Interviewer: The target is the Soj protein from Clostridioides: MKIISILSFKGGTGKTITSANMADILSVVHKKRVLLIDADKQGNLSQYFSKFEEKKGKGTAEMLLEDNANIHEYICKTENKNIDIITSNMYLYQADRMLFDSDRDKFSILKRLLEKVKNEYDFCIIDNAPSVDIVTINSLVASDEVIITVRADNFSLKGIKELLEQIENAKHVNKKIKFKGCIITHYQNNDVNNQFITLLQNICKVFETVIRLNKNVAESTFYQKTIMKYNKRCGATIDYKKLVNEYLNIE

The starting nanobody, numbered sequentially, is: EVQLVESGGGLVQPGGSLRLSCAASGRNSSFYLMGWFRQAPGQEREFVALIGDDGSHRDYSDSAKGRFTISRDNAKNTVYLQMNSLKPEDTGVYFCAATPEDDLSEFYWGQGTQVTVSS

Structure prediction before any mutation:
Amino acid sequence: MKIISILSFKGGTGKTITSANMADILSVVHKKRVLLIDADKQGNLSQYFSKFEEKKGKGTAEMLLEDNANIHEYICKTENKNIDIITSNMYLYQADRMLFDSDRDKFSILKRLLEKVKNEYDFCIIDNAPSVDIVTINSLVASDEVIITVRADNFSLKGIKELLEQIENAKHVNKKIKFKGCIITHYQNNDVNNQFITLLQNICKVFETVIRLNKNVAESTFYQKTIMKYNKRCGATIDYKKLVNEYLNIE
Amino acid sequence: EVQLVESGGGLVQPGGSLRLSCAASGRNSSFYLMGWFRQAPGQEREFVALIGDDGSHRDYSDSAKGRFTISRDNAKNTVYLQMNSLKPEDTGVYFCAATPEDDLSEFYWGQGTQVTVSS
Repeated sequence: MKIISILSFKGGTGKTITSANMADILSVVHKKRVLLIDADKQGNLSQYFSKFEEKKGKGTAEMLLEDNANIHEYICKTENKNIDIITSNMYLYQADRMLFDSDRDKFSILKRLLEKVKNEYDFCIIDNAPSVDIVTINSLVASDEVIITVRADNFSLKGIKELLEQIENAKHVNKKIKFKGCIITHYQNNDVNNQFITLLQNICKVFETVIRLNKNVAESTFYQKTIMKYNKRCGATIDYKKLVNEYLNIE
Repeated sequence: EVQLVESGGGLVQPGGSLRLSCAASGRNSSFYLMGWFRQAPGQEREFVALIGDDGSHRDYSDSAKGRFTISRDNAKNTVYLQMNSLKPEDTGVYFCAATPEDDLSEFYWGQGTQVTVSS
């Protein structure tokens, strides 16, 4: 099982859209078994595959907080038989503080849990909050690869540099972790976007495939559908299929 | 920072009407899609209605068609849901949702307003 963390330094970078659409294309086009983990308190990934529940449920927070948790009790089926999900809920708000006071191995909890299902899935995709907390550290310690989503109209590299430092720091505990690259989202072909991409390429690896700004993405989100399910022929579907092909060829 | 604030919920008898409002504020004064979802106790959050920025992209769930009407006032960044012929199964928390025009990948939720249809 290959474990992939999707990170961003702020909201609105297409992080959750990318997580959802990569999983759908890996499962539908490439016939892979995918486990999704919603590790963002906003619950946006859960909305694509399982409805966000405000009050309670068996989500990522409860799984990380339970002593000797059984990961299978937290895995939910989706309408896609090749995609399962561990959802987020309100308790993810508090998980960071409560894990601080937990047992001595609070950073490797997710890694140990994912070992129990390593033969059941081909990929695990973790949709992380745009913060660096104990939950995010659990994701990095468990992960084989890290992908950062970045808007093409971004004006600062500071947040991306901070994430790159956290990935480097995670190598002290997880020697297998690799930064796979940045994915450019909200792309429009103009000088501002292209100058930012050039600046970003000077500091880290960037995927060749860009995700263009596309109104079908907003529409698909409202219908709680992946872009391929919503409109299999639109530019964003083409872009995400190309992205997954590039990802599978970059090892 | 985008904030969505719902109002107009309450207790109503079966066959009654309510009008929900959702005002959007924050860094972006323009929204592409605005709409409504609902969540009954113990159920998943479900789509109710949406409306595009020019009113041409308008859609309803099967349970809402013919009874609910969505509208918007772009000058006020406000979306409305007129709910008529209300039934007990319409009971739930109604959430406003919006996508900003300049950030089509971002999906914002309101805090919700309670609608209770009971005799």

Designer: All structures and binding effects here are computed, and experiments would be needed to confirm them.

Interviewer: The first trial edits the binder with H57I, A97S, D102W and D103Q. What happens?

Designer: Predicted binding is greatly reduced, with no reliable pose. In the starting design, binder Asp103 forms a salt bridge with target Arg151. Neutral glutamine cannot keep that charge pairing, though any of the four edits could be responsible.

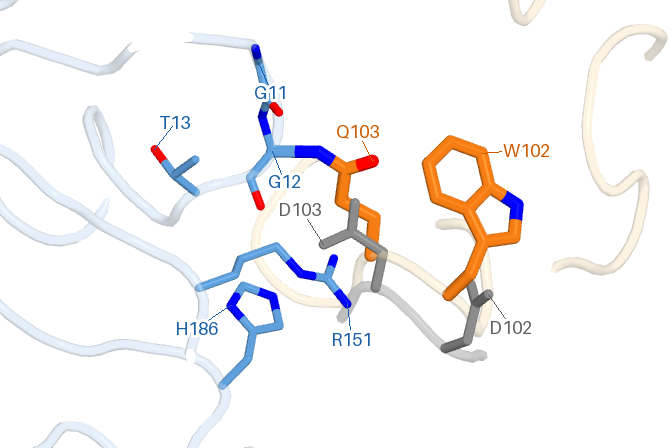
D103Q and D102W near target Arg151 and His186, with old side chains gray, new ones orange and target residues blue. Dashes in these pictures mark polar contacts in a single prediction; the text follows the consensus of the predictions, so the two can differ.

Interviewer: What about T99V and L104Y, both in CDR3?

Designer: The predicted effect is negative. Originally, binder Thr99 rests against target Ala218 and Phe222, and Leu104 against target Leu213, Lys215 and Ala218. The variant's placement is too uncertain to show why it suffers.

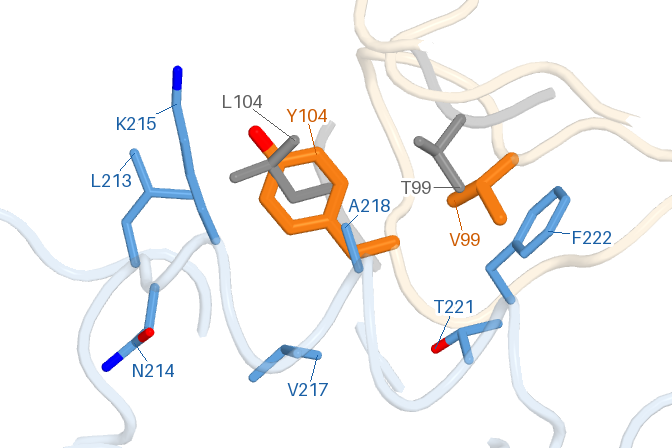
L104Y and T99V beside target Leu213, Ala218 and Phe222.

Interviewer: And G35L with L104S?

Designer: The modelled interaction gets much weaker, and the pose is unresolved. Binder Gly35, in CDR1, only grazes target Phe222, yet there may be no room for leucine. Serine also gives up most of Leu104's nonpolar surface.

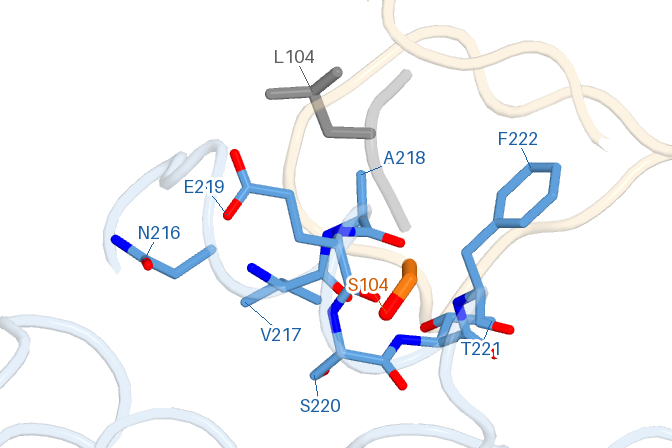
L104S overlaid on the earlier pose, near target Val217, Ala218 and Thr221.

Interviewer: How do G35W, L50F, S105L and E106K fare?

Designer: They are predicted to be strongly deleterious, leaving no dependable pose. Leucine cannot make binder Ser105's side-chain kind of hydrogen bond to target His186, and two new aromatic rings might crowd target Phe222. The starting design remains the working design.

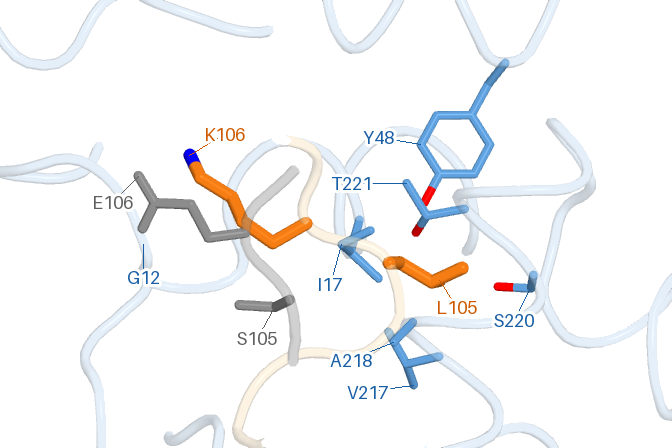
S105L and E106K overlaid on the earlier pose, near target Gly12, Ile17 and Thr221.

Interviewer: What comes of L33I, L104Y, S105D and F107L?

Designer: Predicted affinity increases, and this becomes the working design. The pose shifts. Binder Asp105 leaves target His186 and hydrogen bonds to the backbone of target Lys15, Thr16 and Ile17. These begin a helix, where exposed amide groups suit a carboxylate.

Binder Tyr104 now lies against target His186 and Val217, with a backbone hydrogen bond to Thr221. Binder Ile33 keeps its neighbors, while Leu107 retains target Phe222 and trades Thr221 for Gln224. A salt bridge from binder Asp53 to target Lys215 appears as the one to Arg151 goes. The credit belongs to the combination.

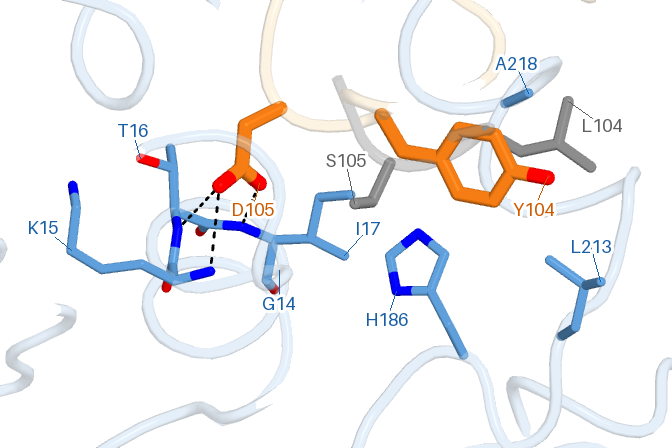
L104Y and S105D near target Gly14, Lys15, Thr16, Ile17 and His186.

Interviewer: From there, what do I33Y, G35V, Y104V and E106T do?

Designer: Predicted affinity decreases sharply, and no trustworthy pose emerges. Valine probably cannot span the surface that binder Tyr104 covers, from target His186 to Ala218, while positions 33 and 35 both gain bulk near target Phe222.

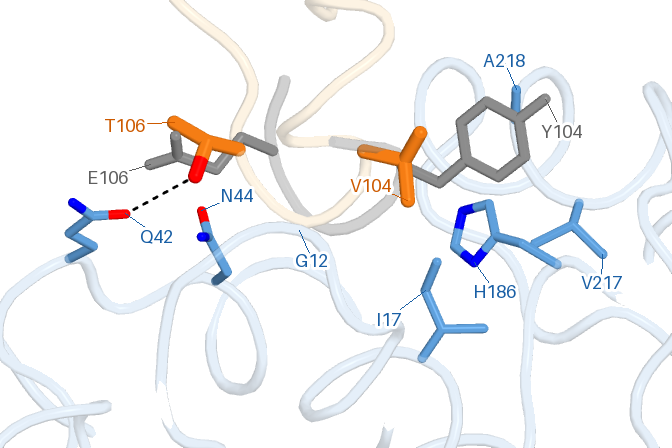
Y104V and E106T near target Gln42, Asn44, His186 and Val217.

Interviewer: And G35H with D105E?

Designer: The predicted effect is strongly negative, with the binder's placement uncertain. Glutamate keeps Asp105's charge, but its extra carbon may misalign it with the target backbone at Lys15 to Ile17. Crowding by binder His35 could equally explain it.

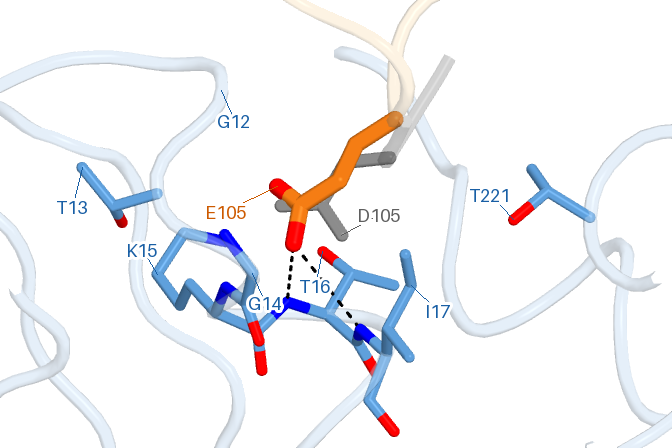
D105E beside the target stretch from Gly12 to Ile17.

Interviewer: What about T99V with E106K?

Designer: The modelled interaction gets stronger, so both enter the working design. Binder Thr99 contacted only target Ala218. Valine, with a methyl replacing the hydroxyl, also reaches Thr221 and Phe222, which suits this largely nonpolar patch. Binder Lys106 hydrogen bonds to target Gln42, which glutamate only brushed, and binder Trp109 gains a bond to target Gln47. Both edits appeared in earlier losing trials, so context matters.

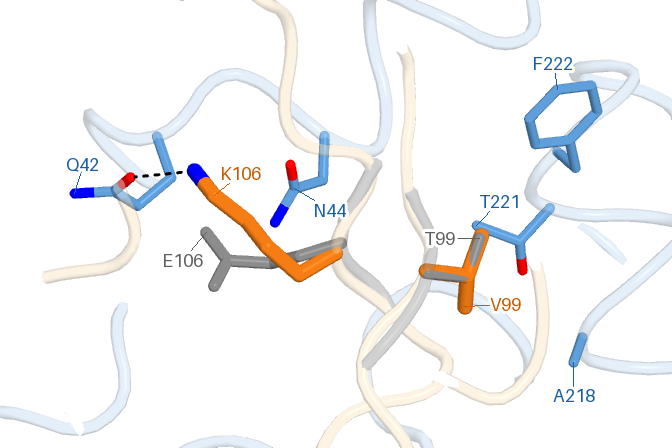
T99V and E106K with target Gln42, Ala218, Thr221 and Phe222.

Interviewer: How about L50R and A97M?

Designer: Predicted binding is reduced by a wide margin. Binder Arg50, in CDR2, adds a salt bridge to target Glu219 and a hydrogen bond to Tyr223, and Met97 still meets target Phe222. But binder His57 loses target Glu219, and Val99 loses target Thr221. The longer side chains may displace their neighbors' contacts.

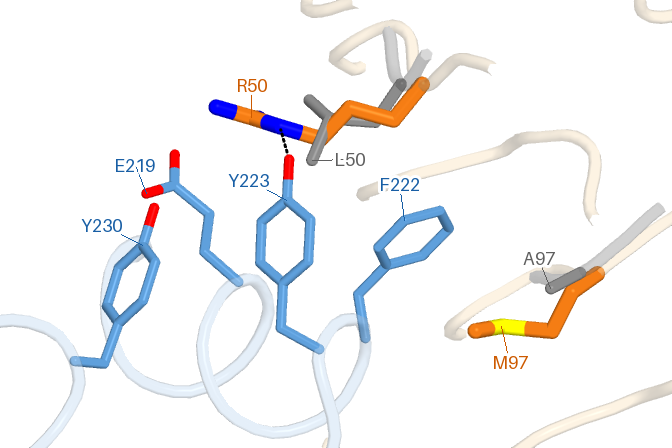
L50R and A97M near target Glu219, Phe222 and Tyr223.

Interviewer: And I33L, H57Y, D59Y and V99L?

Designer: This set is predicted to be highly deleterious. Binder positions 33 and 57 keep their partners, but Tyr59 loses aspartate's hydrogen bond to target Tyr223. Binder Leu99 loses target Phe222, and Tyr104 loses target Leu213. Compact valine may fit this helix face better than leucine.

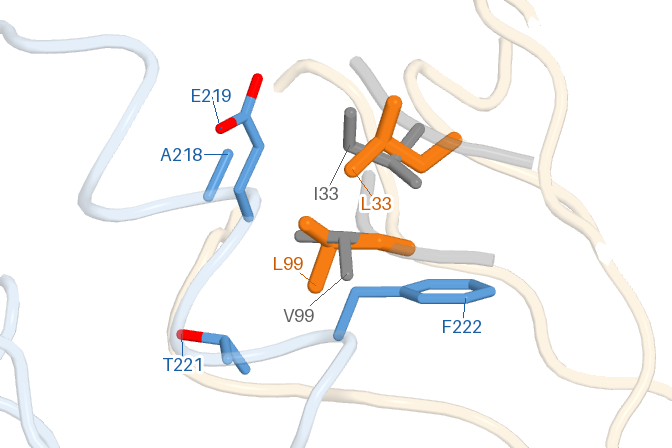
I33L and V99L against target Ala218, Glu219, Thr221 and Phe222.

Interviewer: What follows from I33L, G35E, L50F and Y104A?

Designer: The modelled interaction gets far weaker, without a credible pose. Alanine removes the binder ring that contacts target Ile17, His186 and Val217, and Glu35 may bury a charge beside target Phe222.

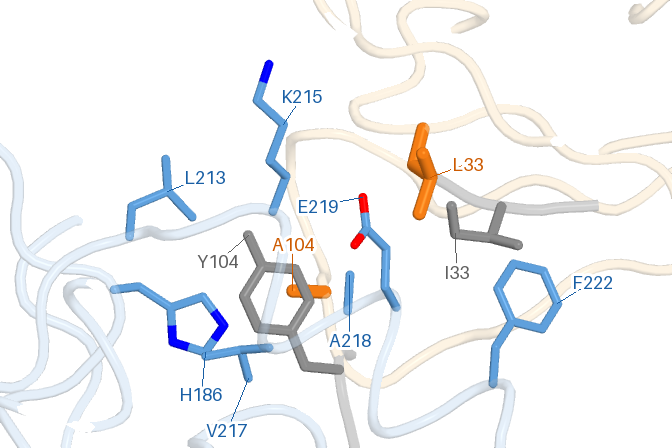
Y104A and I33L near target His186, Val217, Ala218 and Phe222.

Interviewer: What about L50F, Y104L and D105M?

Designer: Predicted affinity decreases steeply. Binder Leu104 keeps the backbone hydrogen bond to target Thr221 but loses all of tyrosine's packing. Met105 touches only target Ile17, and the hydrogen bonds to target Gly14 through Ile17 vanish. These losses probably outweigh binder Phe50's added contact with target Glu219.

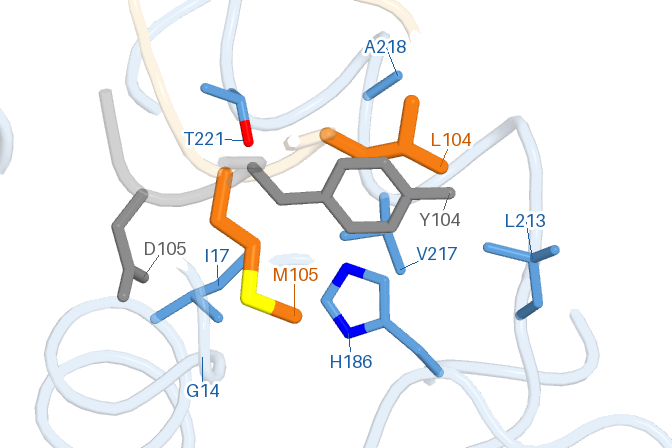
D105M and Y104L near target Gly14, Ile17, His186 and Thr221.

Interviewer: And A97W with V99T?

Designer: The predicted effect is heavily negative, and the pose is undetermined. Binder Ala97 already touches target Phe222, so tryptophan may not fit. Threonine also returns a hydroxyl to the patch valine covers.

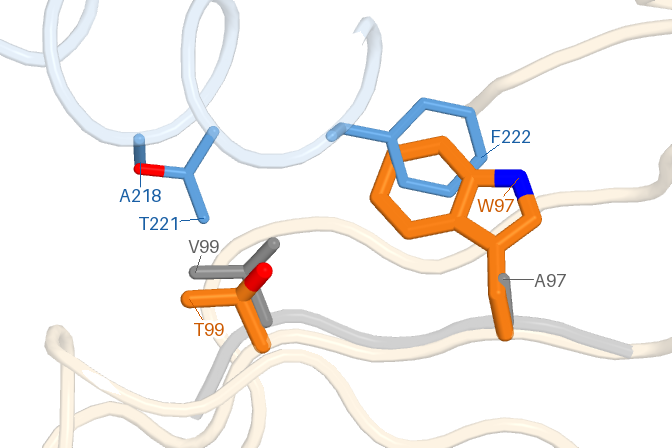
V99T and A97W overlaid on the earlier pose, by target Ala218, Thr221 and Phe222.

Interviewer: How do Y32Q, L50F and L107P compare?

Designer: Predicted binding is reduced. Binder Gln32 still meets target Ala218, and Phe50 again adds target Glu219, but Pro107 loses target Phe222. Proline may also distort CDR3, since binder Asp105 loses hydrogen bonds to target Thr16 and Asn44, and Trp109 its bond to target Gln47.

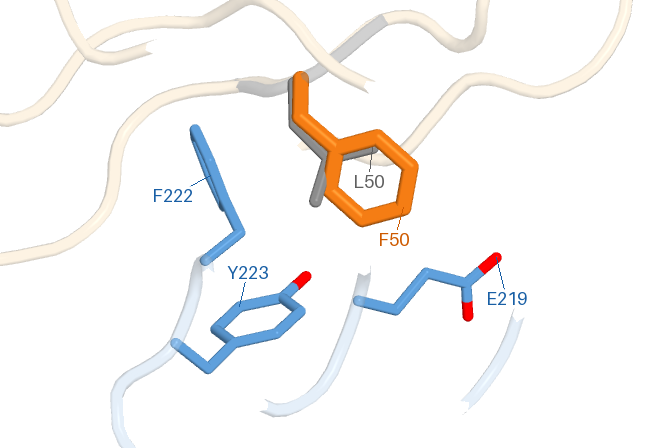
L50F beside target Glu219, Phe222 and Tyr223.

Interviewer: What do D102E and D103E do?

Designer: They are predicted to be beneficial, and join the working design. Each keeps its charge and gains reach. Binder Glu102 hydrogen bonds to target Asn154, while Glu101 takes over the backbone bond to target Arg151. Binder Glu103 stays against target Gly12 but loses its hydrogen bond there.

Binder Tyr32 gains a bond to target His186, Tyr104 trades target Leu213 and Ala218 for Gly14, and Asp105 loses its bond to target Ile17. Such mixed changes do not clearly explain the gain.

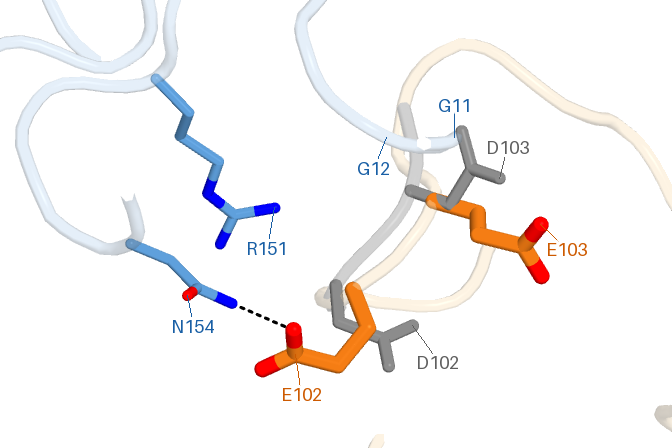
D102E and D103E near target Gly12, Arg151 and Asn154.

Interviewer: And I33V, S56D and H57R?

Designer: Predicted binding is improved, and all three carry into the working design. Binder Arg57 turns histidine's hydrogen bond with target Glu219 into a salt bridge and also bonds to target Tyr230. That is the likeliest source of the gain, since Val33 keeps the same partners and position 56 makes no lasting contact either way. Binder Asp105 does lose its bond to target Thr16.

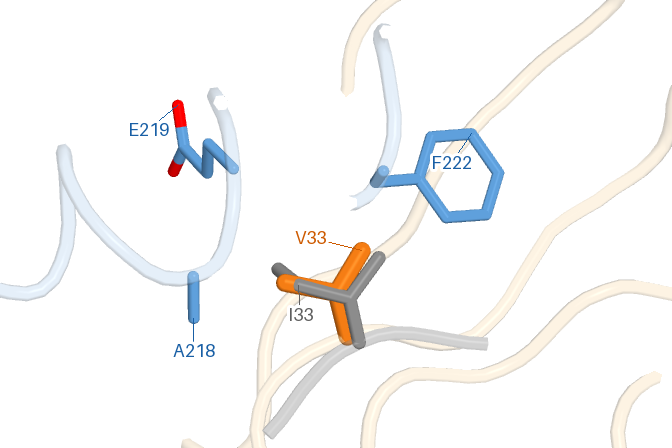
I33V against target Ala218, Glu219 and Phe222.

Interviewer: What about R57H, D105N and L107V?

Designer: The modelled interaction gets much weaker. Binder His57 retains only a hydrogen bond to target Glu219. Asn105 loses the bonds to the backbone of target Gly14 and Lys15, suggesting that aspartate's charge matters as well as its shape. Binder Val107 trades target Phe222 and Gln224 for Thr221, and Lys106 loses target Gln42.

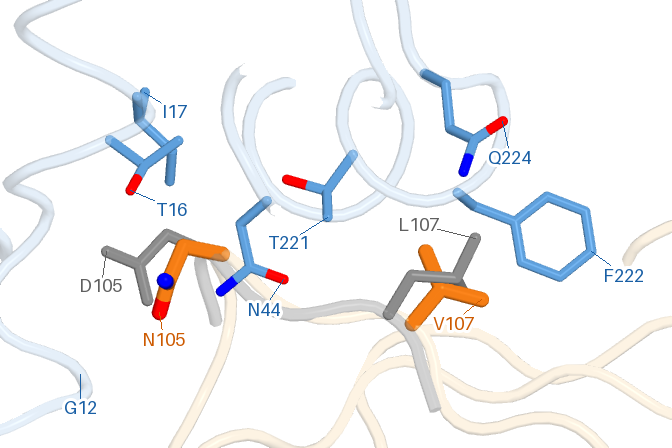
D105N and L107V near target Thr16, Ile17, Thr221, Phe222 and Gln224.

Interviewer: Which design is best overall?

Designer: The working design that took on I33V, S56D and H57R: EVQLVESGGGLVQPGGSLRLSCAASGRNSSFYVMGWFRQAPGQEREFVALIGDDGDRRDYSDSAKGRFTISRDNAKNTVYLQMNSLKPEDTGVYFCAAVPEEEYDKLYWGQGTQVTVSS

Relative to the start, it carries L33V, S56D, H57R, T99V, D102E, D103E, L104Y, S105D, E106K and F107L. Its predicted binding is greatly improved, and its interface is modelled with confidence.

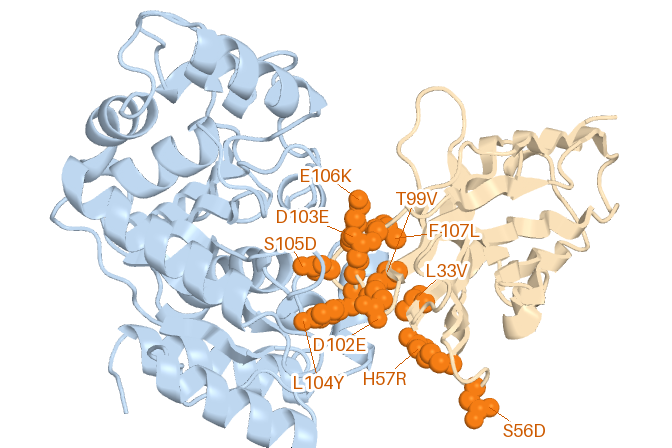
The final complex, with the target pale blue, the binder pale orange and changed side chains as orange spheres.

Interviewer: What does this target want from a binder?

Designer: The predictions favor snug nonpolar packing around target Ala218, Phe222 and Tyr223, supplied by binder Val33, Phe37, Phe47, Leu50, Ala97, Val99 and Leu107. Around that patch they favor matched polar groups: binder Arg57 for target Glu219, Asp53 and Asp54 for target Lys215, Asp59 for target Tyr223, and Lys106 for target Gln42.

In CDR3, they favor glutamates at 102 and 103, a large aromatic at 104 reaching target Ile17, His186 and Val217, and a short carboxylate at 105 facing the backbone of target Gly14 and Lys15.

They disfavor replacing binder Gly35, enlarging Leu50 or Ala97, shrinking Tyr104, and lengthening or neutralizing Asp105. Because every trial combines edits, these preferences are inferred from patterns, and no single edit's effect is isolated.